# Designing a nanobody against a Kocuria lipocalin-like protein

The target is a lipocalin-like domain-containing protein from Kocuria.

Target sequence: MAISGTWVLHYSWGCTGNYGRTSFDFRAEGTFSGGGFSGSWRQLDGTLLLRFADGPAQYGGTVTGRVGTGAMSTFDGSLNGCWYLIEQGAAGSAEPSDRGADQPADVAGRRAEPGEAAPAELDAAGNRI

Starting nanobody, numbered sequentially along the chain: QVKLEESGGGLVQAGRSLRLSCAASEHLDNIYAMGWFRQAPGKERESVAVIIGNGGRTSYADSVKGRFTISRDNAKKTLYLQMNSLKPEDTAVYYCAARSPMGSSYSSWGQGTQVTVSS

Modelled complex:
């Protein structure tokens, strides 16, 4: 029932079809990490929720077998997007057979979005206060 | 990580204008925020201007408000900083940086471009 192990996240902010990729390791205590990111997950009746430790993104969707899909937004609703998630690693797990659909190998470095509502204040580094 | 490359720096007389460009290696759709930062010799790096989301929100350091304008062009994958009424204290290396919606800090940085304002 619970998500575990290594999965590849494909994300497209704005649902533009310009997908980034990053691998996450999902752990039994409700944490995940990978690609320089970390956060927590919760799963309820097939619904998967992801929250990032320091970032404004919230992911929500459905995981069925070796595949997940859903939408995401930032806390203030200013940016939204589409994602899908594919399990990697185990024999018999979903192996992406979409070699021609692979995004550039730098998925962990490809993070973009348009369309977020601005918080009223940012610190000197541009982080929300 | 998105690759960022700045250009447009140089030597300019006080009171004149300069436009910096920052080319990104991927669509700006997947970037939560982009910004210009600067570091003068012997000083800490400081935020100059930030643009968030699809370009609807901007933020500026008090020292540059009314003189500098940040903007972006999604079709060209390029961030701009228009710097008007330049002053000698604007002399610094200017860096472009990008922040993911999935993180709290700017993790992608350009190599910087030198701006020198002579009196």
């Amino acid at each position: 029932m619970a998500i575990s192990g290594t999965w590849v996240l494909h994300y497209s902010w704005g649902c533009t079809g310009n997908y980034g990729r990053t691998s996450f390791d999902f752990r039994a205590e409700g944490t995940f990490s990978g690609g320089g990111f970390s956060g927590s997950w919760r799963q309820l009746d097939g619904t998967l929720l992801l929250r990032f430790a320091d970032g404004p993104a919230q992911y929500g969707g459905t995981v069925t077998g070796r595949v997940g899909t859903g939408a995401m937004s930032t806390f203030d609703g200013s940016l939204n997007g589409c994602w899908y998630l594919i399990e990697q690693g185990a024999a018999g797990s979903a192996e992406p057979s979409d070699r021609g659909a692979d995004q550039p190998a730098d998925v962990a470095g490809r993070r973009a979005e348009p369309g977020e509502a601005a918080p009223a204040e940012l610190d000197a580094a541009g982080n929300r206060i | 990580q998105v690759k960022l490359e700045e250009s447009g720096g140089g030597l300019v007389q006080a009171g004149r204008s300069l436009r910096l460009s920052c080319a990104a290696s991927e669509h700006l759709d997947n970037i939560y925020a982009m910004g210009w930062f600067r570091q003068a010799p012997g000083k800490e790096r400081e935020s100059v201007a930030v643009i968030i989301g699809n370009g609807g929100r901007t933020s500026y350091a008090d020292s540059v408000k009314g003189r500098f304008t940040i903007s972006r062009d999604n079709a060209k994958k390029t961030l701009y900083l228009q710097m008007n009424s330049l002053k000698p204290e604007d002399t610094a290396v200017y860096y472009c940086a990008a922040r993911s919606p999935m993180g709290s800090s700017y993790s992608s940085w350009g190599q910087g471009t030198q701006v020198t304002v002579s009196s």

All structures and outcomes here are computed rather than measured, so any statement about binding is a prediction from a modeled interface.

## Round 1

What happens when the binder's CDR3 takes M102W and S105E?

Result: The variant is more likely to bind, by the model, and becomes the incumbent, with both changes carried forward. M102 rests against target Y11, F37, F52 and Y59. In a shifted pose, W102 keeps all four, adds L9, T22 and F24, and hydrogen bonds to Y59. Its broad indole ring probably fills this aromatic pocket more completely. Binder position 105 makes no lasting contact before or after, which points to the tryptophan without isolating it.

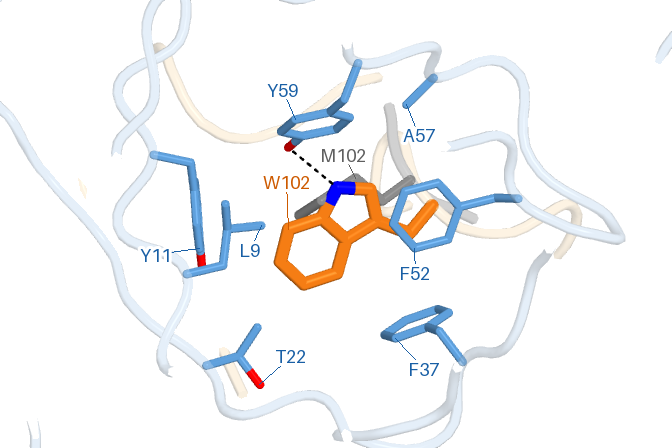
M102W beside target Y11, F37, F52 and Y59, with the old side chain gray, the new one orange and target residues blue. Here and below, any dashes link polar atoms that lie close in one sampled model; only those that persist from model to model count as bonds in the text.

## Round 2

How does the incumbent respond to N54Q and G55K in CDR2?

Result: The pair is predicted to be beneficial, and both changes enter the new incumbent. Binder N54 only grazes target L79. Q54, one carbon longer, packs against L79, hydrogen bonds to the N80 backbone and pairs its own backbone with that of S78. Binder position 55 stays out of steady contact. As the pose shifts, binder P101 gains packing on target L79 and binder S104 gains a backbone hydrogen bond with target D54, so the benefit may be spread across two loops.

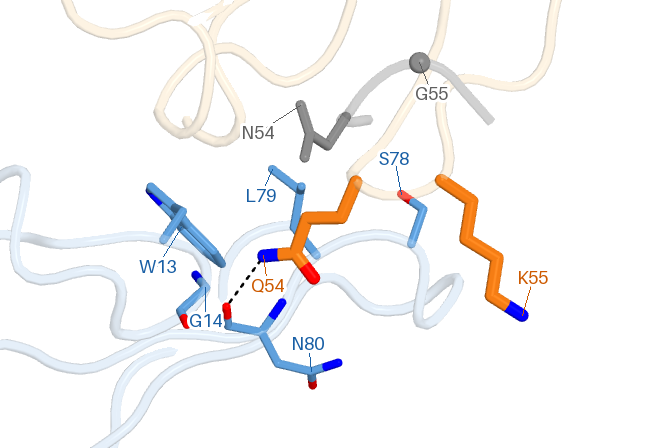
N54Q and G55K near target S78, L79 and N80, with the old binder overlaid on the new pose.

## Round 3

What do D29E and Y32R do in CDR1?

Result: This variant is much less likely to bind, by the model, and the incumbent stays. Binder D29 hydrogen bonds to target T16 and N18, while Y32 lies against target P56, T74, D76 and L79 and hydrogen bonds to D76. The variant has no reliable pose. A flexible, charged arginine may substitute poorly for a flat ring, but this round cannot separate the changes.

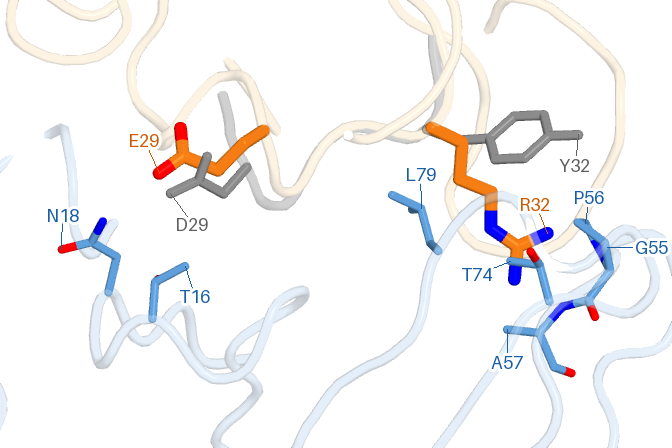
D29E and Y32R overlaid on the earlier pose, near target T16, N18, P56 and L79.

## Round 4

Does pairing Y32T in CDR1 with S104Y in CDR3 help or hurt?

Result: The pair is predicted to be strongly deleterious and is dropped. The model cannot place the variant with confidence. Threonine is probably too short to cover the target patch around P56 and L79, and tyrosine may crowd the spot where binder S104 sits against target D54.

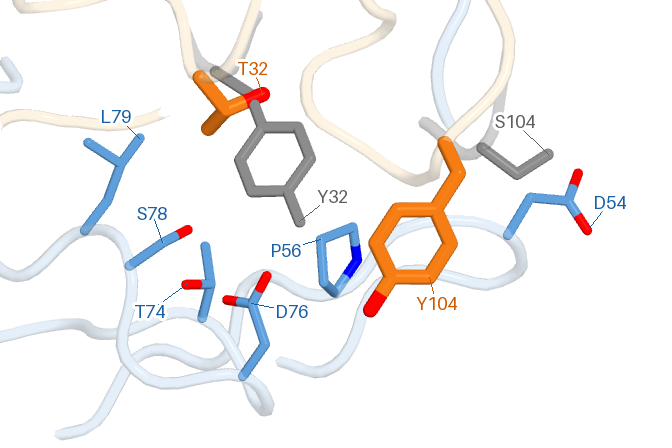
Y32T and S104Y overlaid on the earlier pose, near target D54, P56, D76 and L79.

## Round 5

What follows from two leucines, H27L in CDR1 and W102L in CDR3?

Result: By the model, the variant is far less likely to bind, so the incumbent holds. Binder H27 leans on target N18, and W102 occupies the aromatic pocket. No dependable pose emerges. Leucine is hydrophobic, but it has neither tryptophan's reach nor a donor for target Y59. The loss of histidine could also contribute.

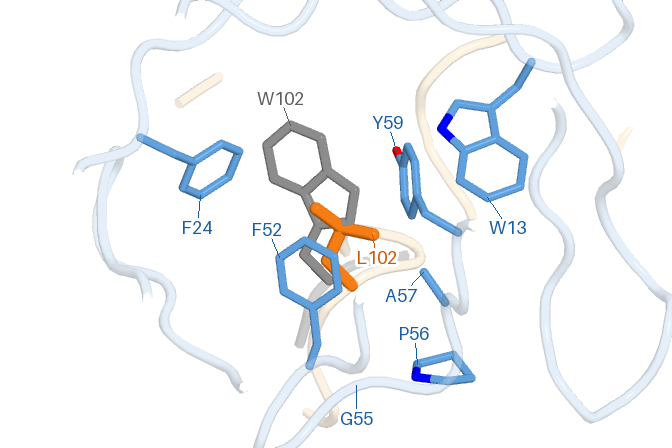
W102L overlaid on the earlier pose, near target F24, F52 and Y59.

## Round 6

How does the binder fare with D29F in CDR1 and W102Y in CDR3?

Result: The combination is predicted to be highly deleterious and is set aside. The variant's placement is uncertain. Phenylalanine cannot make binder D29's hydrogen bonds to target T16 and N18. Tyrosine keeps a ring at binder position 102, though with a different shape and a differently placed donor.

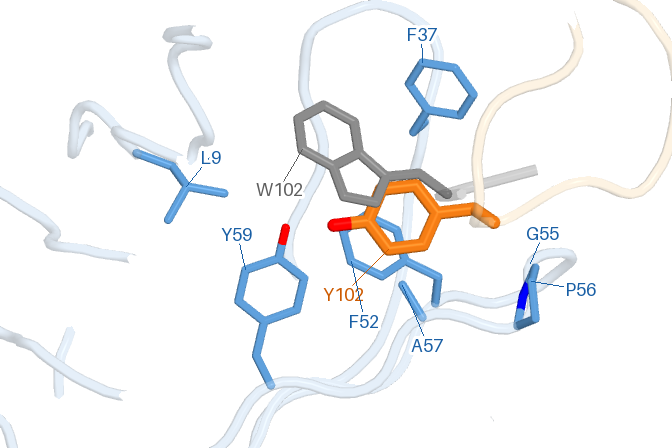
W102Y overlaid on the earlier pose, near target L9, F37, F52 and Y59.

## Round 7

And if D29F is paired with W102F?

Result: This design is also much less likely to bind, by the model, and is discarded. Again there is no trustworthy pose. Phenylalanine at binder position 102 offers less surface than tryptophan and no hydrogen bond to target Y59. Because this round and the previous one share D29F, neither shows whether a single ring would suffice in the pocket.

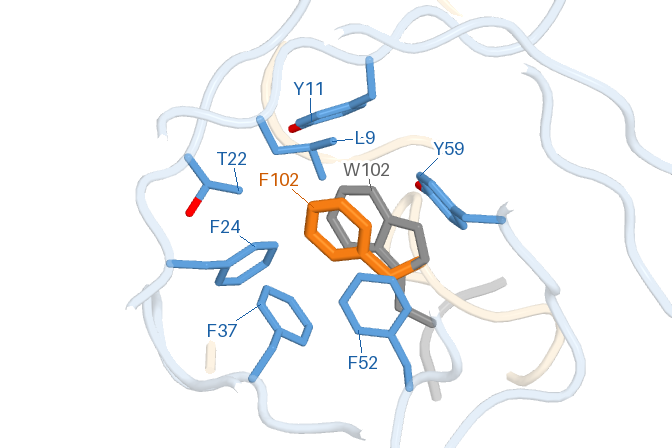
W102F with target Y11, F24, F37, F52 and Y59.

## Round 8

What is the effect of N30G and Y32F in CDR1?

Result: Together they are predicted to be strongly deleterious, leaving the incumbent in place. Binder N30 packs against target Y11 and W13 and hydrogen bonds to the backbones of W13 and N18, whereas G30 merely brushes W13. Binder F32 still covers target P56, T74 and L79 but, lacking the hydroxyl, loses D76. The pose moves, and binder D29 gives up its bond to target N18. The loop seems to need its polar anchors as well as its packing.

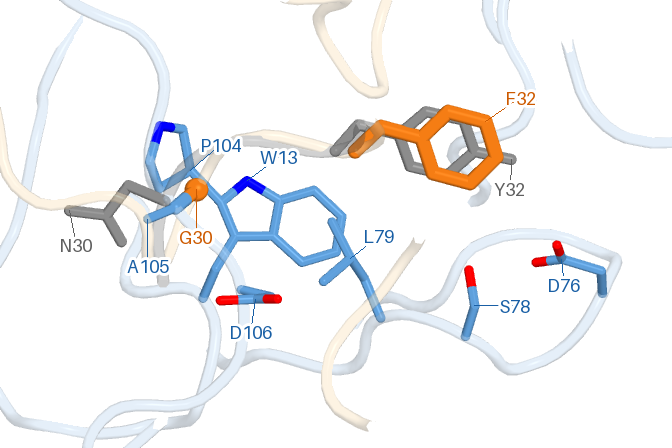
N30G and Y32F near target W13, D76 and L79, with the old binder overlaid on the new pose.

## Round 9

Where do P101L and S104N in CDR3 leave the design?

Result: They leave it far less likely to bind, by the model, and neither is kept. Binder P101 packs against target W13 and L79 and shares a backbone hydrogen bond with A57, while binder S104 makes one with target D54. The variant finds no convincing pose. Proline's rigidity may shape the loop for these bonds, and asparagine may fit less easily than serine.

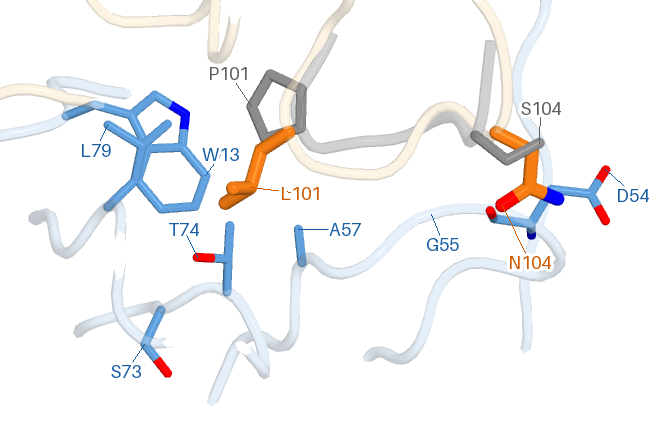
P101L and S104N overlaid on the earlier pose, near target W13, D54, A57 and L79.

## Round 10

What comes of D29E in CDR1 with S107G in CDR3?

Result: The variant is more likely to bind, by the model, and takes over as the incumbent with both changes. Binder E29 keeps the hydrogen bond to target N18 but drops the one to T16, and position 107 has no steady contact either way. The contacts do not explain the gain. Since glutamate is tolerated here, Y32R is the likelier cause of the loss in round 3.

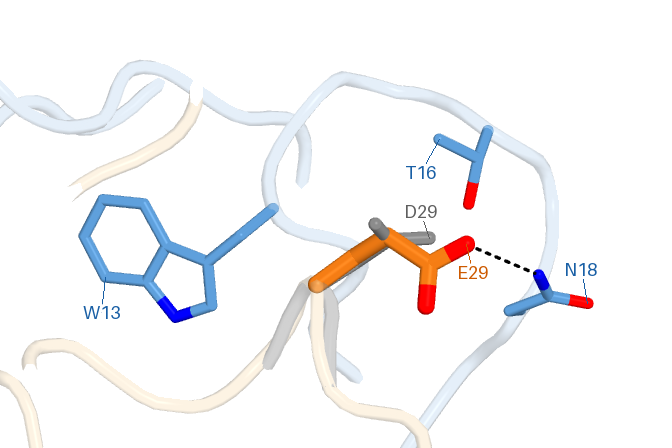
D29E near target T16 and N18, with the old binder overlaid on the new pose.

## Round 11

How do Y32H in CDR1 and G103R in CDR3 compare with the incumbent?

Result: The pair is predicted to be markedly deleterious and is not adopted. Binder H32 keeps target T74 and L79 and hydrogen bonds to S78, but loses P56 and D76. Binder G103 lies lightly against target F37, D54, G55 and P56, while R103 packs only against F37. The pose shifts, and a new hydrogen bond from binder S104 to target D54 does not compensate. The smaller ring may cover too little, or arginine may need more room than the loop has.

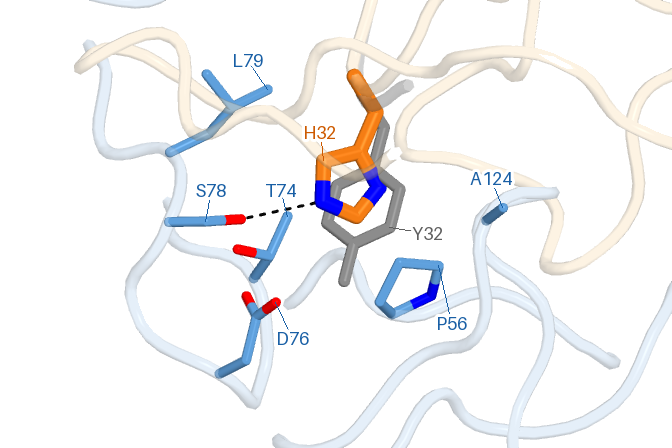
Y32H with target P56, T74, D76, S78 and L79.

## Round 12

What about S59T in CDR2 alongside S100Y in CDR3?

Result: By the model, this variant is much less likely to bind, and the incumbent remains. Binder S59 just reaches target A125, and S100 sits against target F37. The variant cannot be placed reliably. Tyrosine is the more drastic substitution and may be too bulky beside F37, although the threonine is not tested separately.

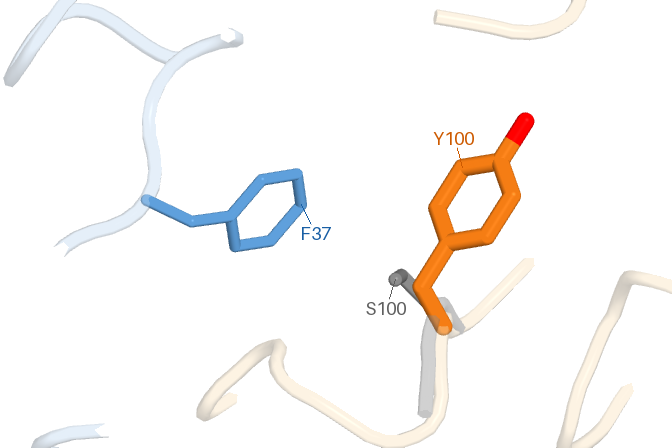
S100Y overlaid on the earlier pose, beside target F37.

## Round 13

Do Q54Y and R57H in CDR2 alter the outlook?

Result: The pair is predicted to be neutral, so the incumbent is retained. Binder Y54 keeps the contacts with target L79 and the N80 backbone and adds packing on W13 and G14, but loses the S78 bond. H57 gives up the binder's faint touch on target A125. In the shifted pose, binder R99 hydrogen bonds to target N127, while binder Y32 loses target D76 and binder P101 loses target L79. Gains and losses appear to cancel, which suggests that the D76 bond is not indispensable.

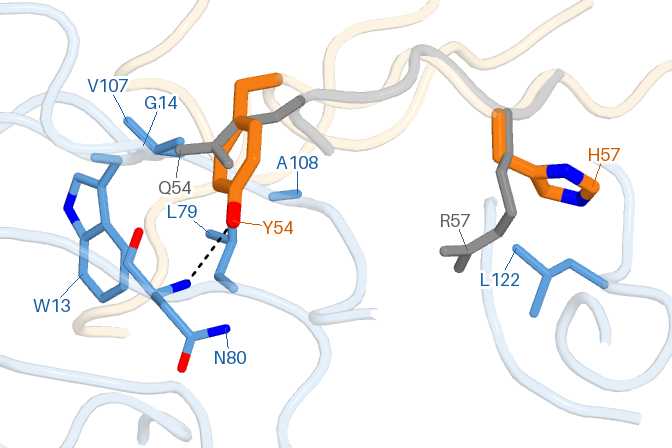
Q54Y and R57H near target W13, G14, L79 and N80, with the old binder overlaid on the new pose.

## Round 14

What happens with E29W in CDR1 and I52Q in CDR2?

Result: These changes are predicted to be strongly deleterious and are left behind. No credible pose is found. Tryptophan replaces the carboxylate that bonds to target N18, and glutamine puts a polar group where binder I52 makes a nonpolar contact with target A125. Either could be responsible.

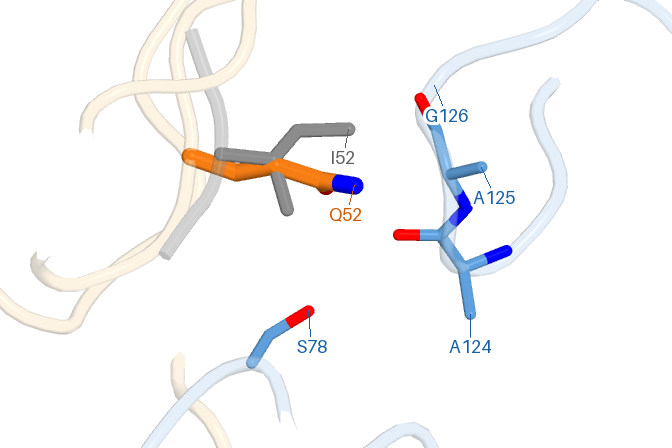
I52Q overlaid on the earlier pose, near target S78, A125 and G126.

## Round 15

How does the design take G53S in CDR2 and W102D in CDR3?

Result: It is far less likely to bind, by the model, and both changes are dropped. Binder G53 skims target S78 and L79, and W102 fills the pocket. The variant has no well-defined pose. Aspartate would bring a small, charged side chain among target L9, F24, F37 and F52, probably losing packing while making it costly to shed water.

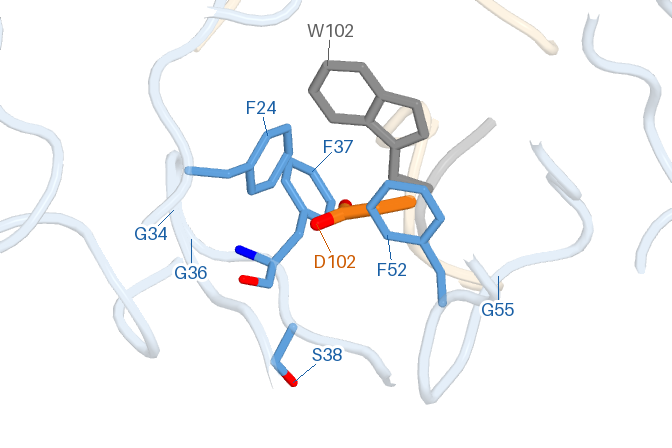
W102D overlaid on the earlier pose, near target F24, F37 and F52.

## Round 16

What do Q54M in CDR2 and Y106V in CDR3 bring?

Result: Their combined effect is predicted to be highly deleterious, and the incumbent stands. Binder M54 still packs against target L79, but the hydrogen bonds to S78 and N80 disappear as the pose shifts. Binder Y106 has no steady target contact, and V106 only grazes target A120. Glutamine and tyrosine at position 54 both bond to the N80 backbone, so a donor may matter there. Y106V could also disturb the binder's own loop.

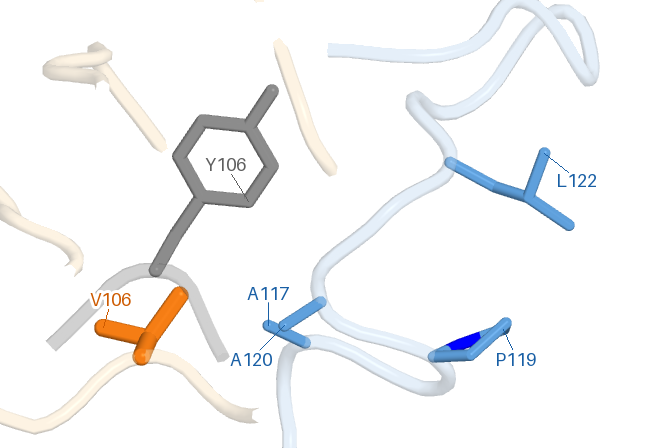
Y106V near target A117, P119, A120 and L122.

## Round 17

What if S59R in CDR2 accompanies W102D in CDR3?

Result: The variant is much less likely to bind, by the model, and is not kept. Binder S59 has only a marginal contact with target A125, and the variant again lacks a reliable pose. W102D now fares badly with two different partners, which suggests that the charge or lost bulk in the pocket is the main problem.

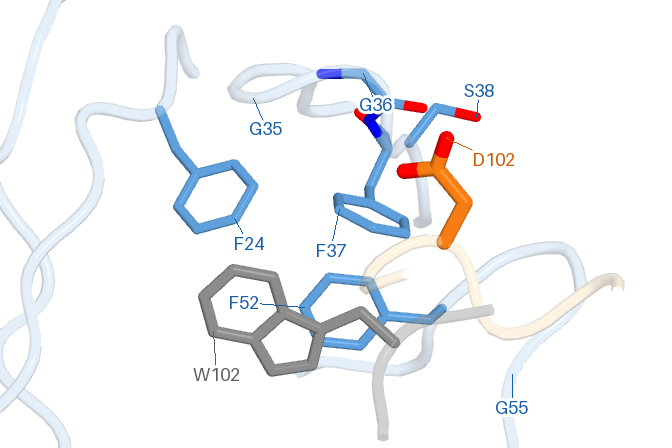
W102D overlaid on the earlier pose, near target F24, G36, F37 and F52.

## The best design and what the target wants

The incumbent from round 10 is the best overall, carrying D29E, N54Q, G55K, M102W, S105E and S107G. It is far more likely to bind than the starting design, by the model, although its predicted interface is only moderately confident.

Final sequence: QVKLEESGGGLVQAGRSLRLSCAASEHLENIYAMGWFRQAPGKERESVAVIIGQKGRTSYADSVKGRFTISRDNAKKTLYLQMNSLKPEDTAVYYCAARSPWGSEYGSWGQGTQVTVSS

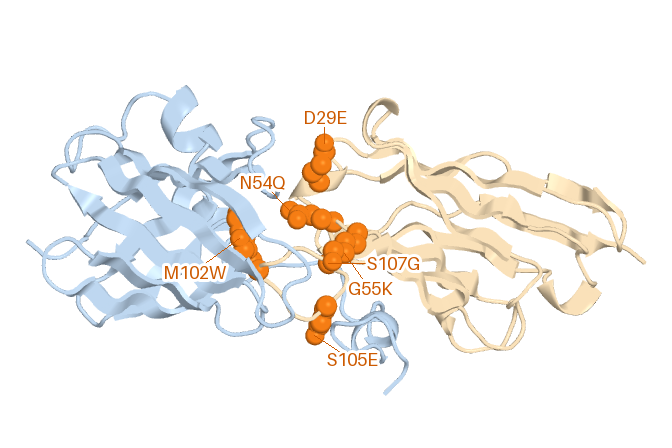
The whole final complex, with the target pale blue, the binder pale orange and the side chains that differ from the start as orange spheres.

The predictions favor tryptophan at binder position 102, filling the pocket of target L9, Y11, T22, F24, F37 and F52 and hydrogen bonding to Y59. Around it they favor the compact binder residues S100, P101, G103 and S104, with backbone bonds to target A57 and D54. Binder E105 forms a salt bridge with target R111 in the final model, though it shows no steady contact when introduced.

In CDR1, they favor an acidic residue at 29 facing target N18, asparagine at 30 for the target's W13 and N18 backbones, and tyrosine at 32 across target P56, T74, D76 and L79. In CDR2, they favor nonpolar I52 against target A125, and glutamine or tyrosine at 54, able both to pack against target L79 and to bond to the N80 backbone.

Since every round pairs two changes, these preferences remain inferences. The predictions argue against smaller or charged residues at binder position 102, aromatic rings at 29, removing the side chain at 30, replacing Y32, and adding bulk at 100, 103 or 104.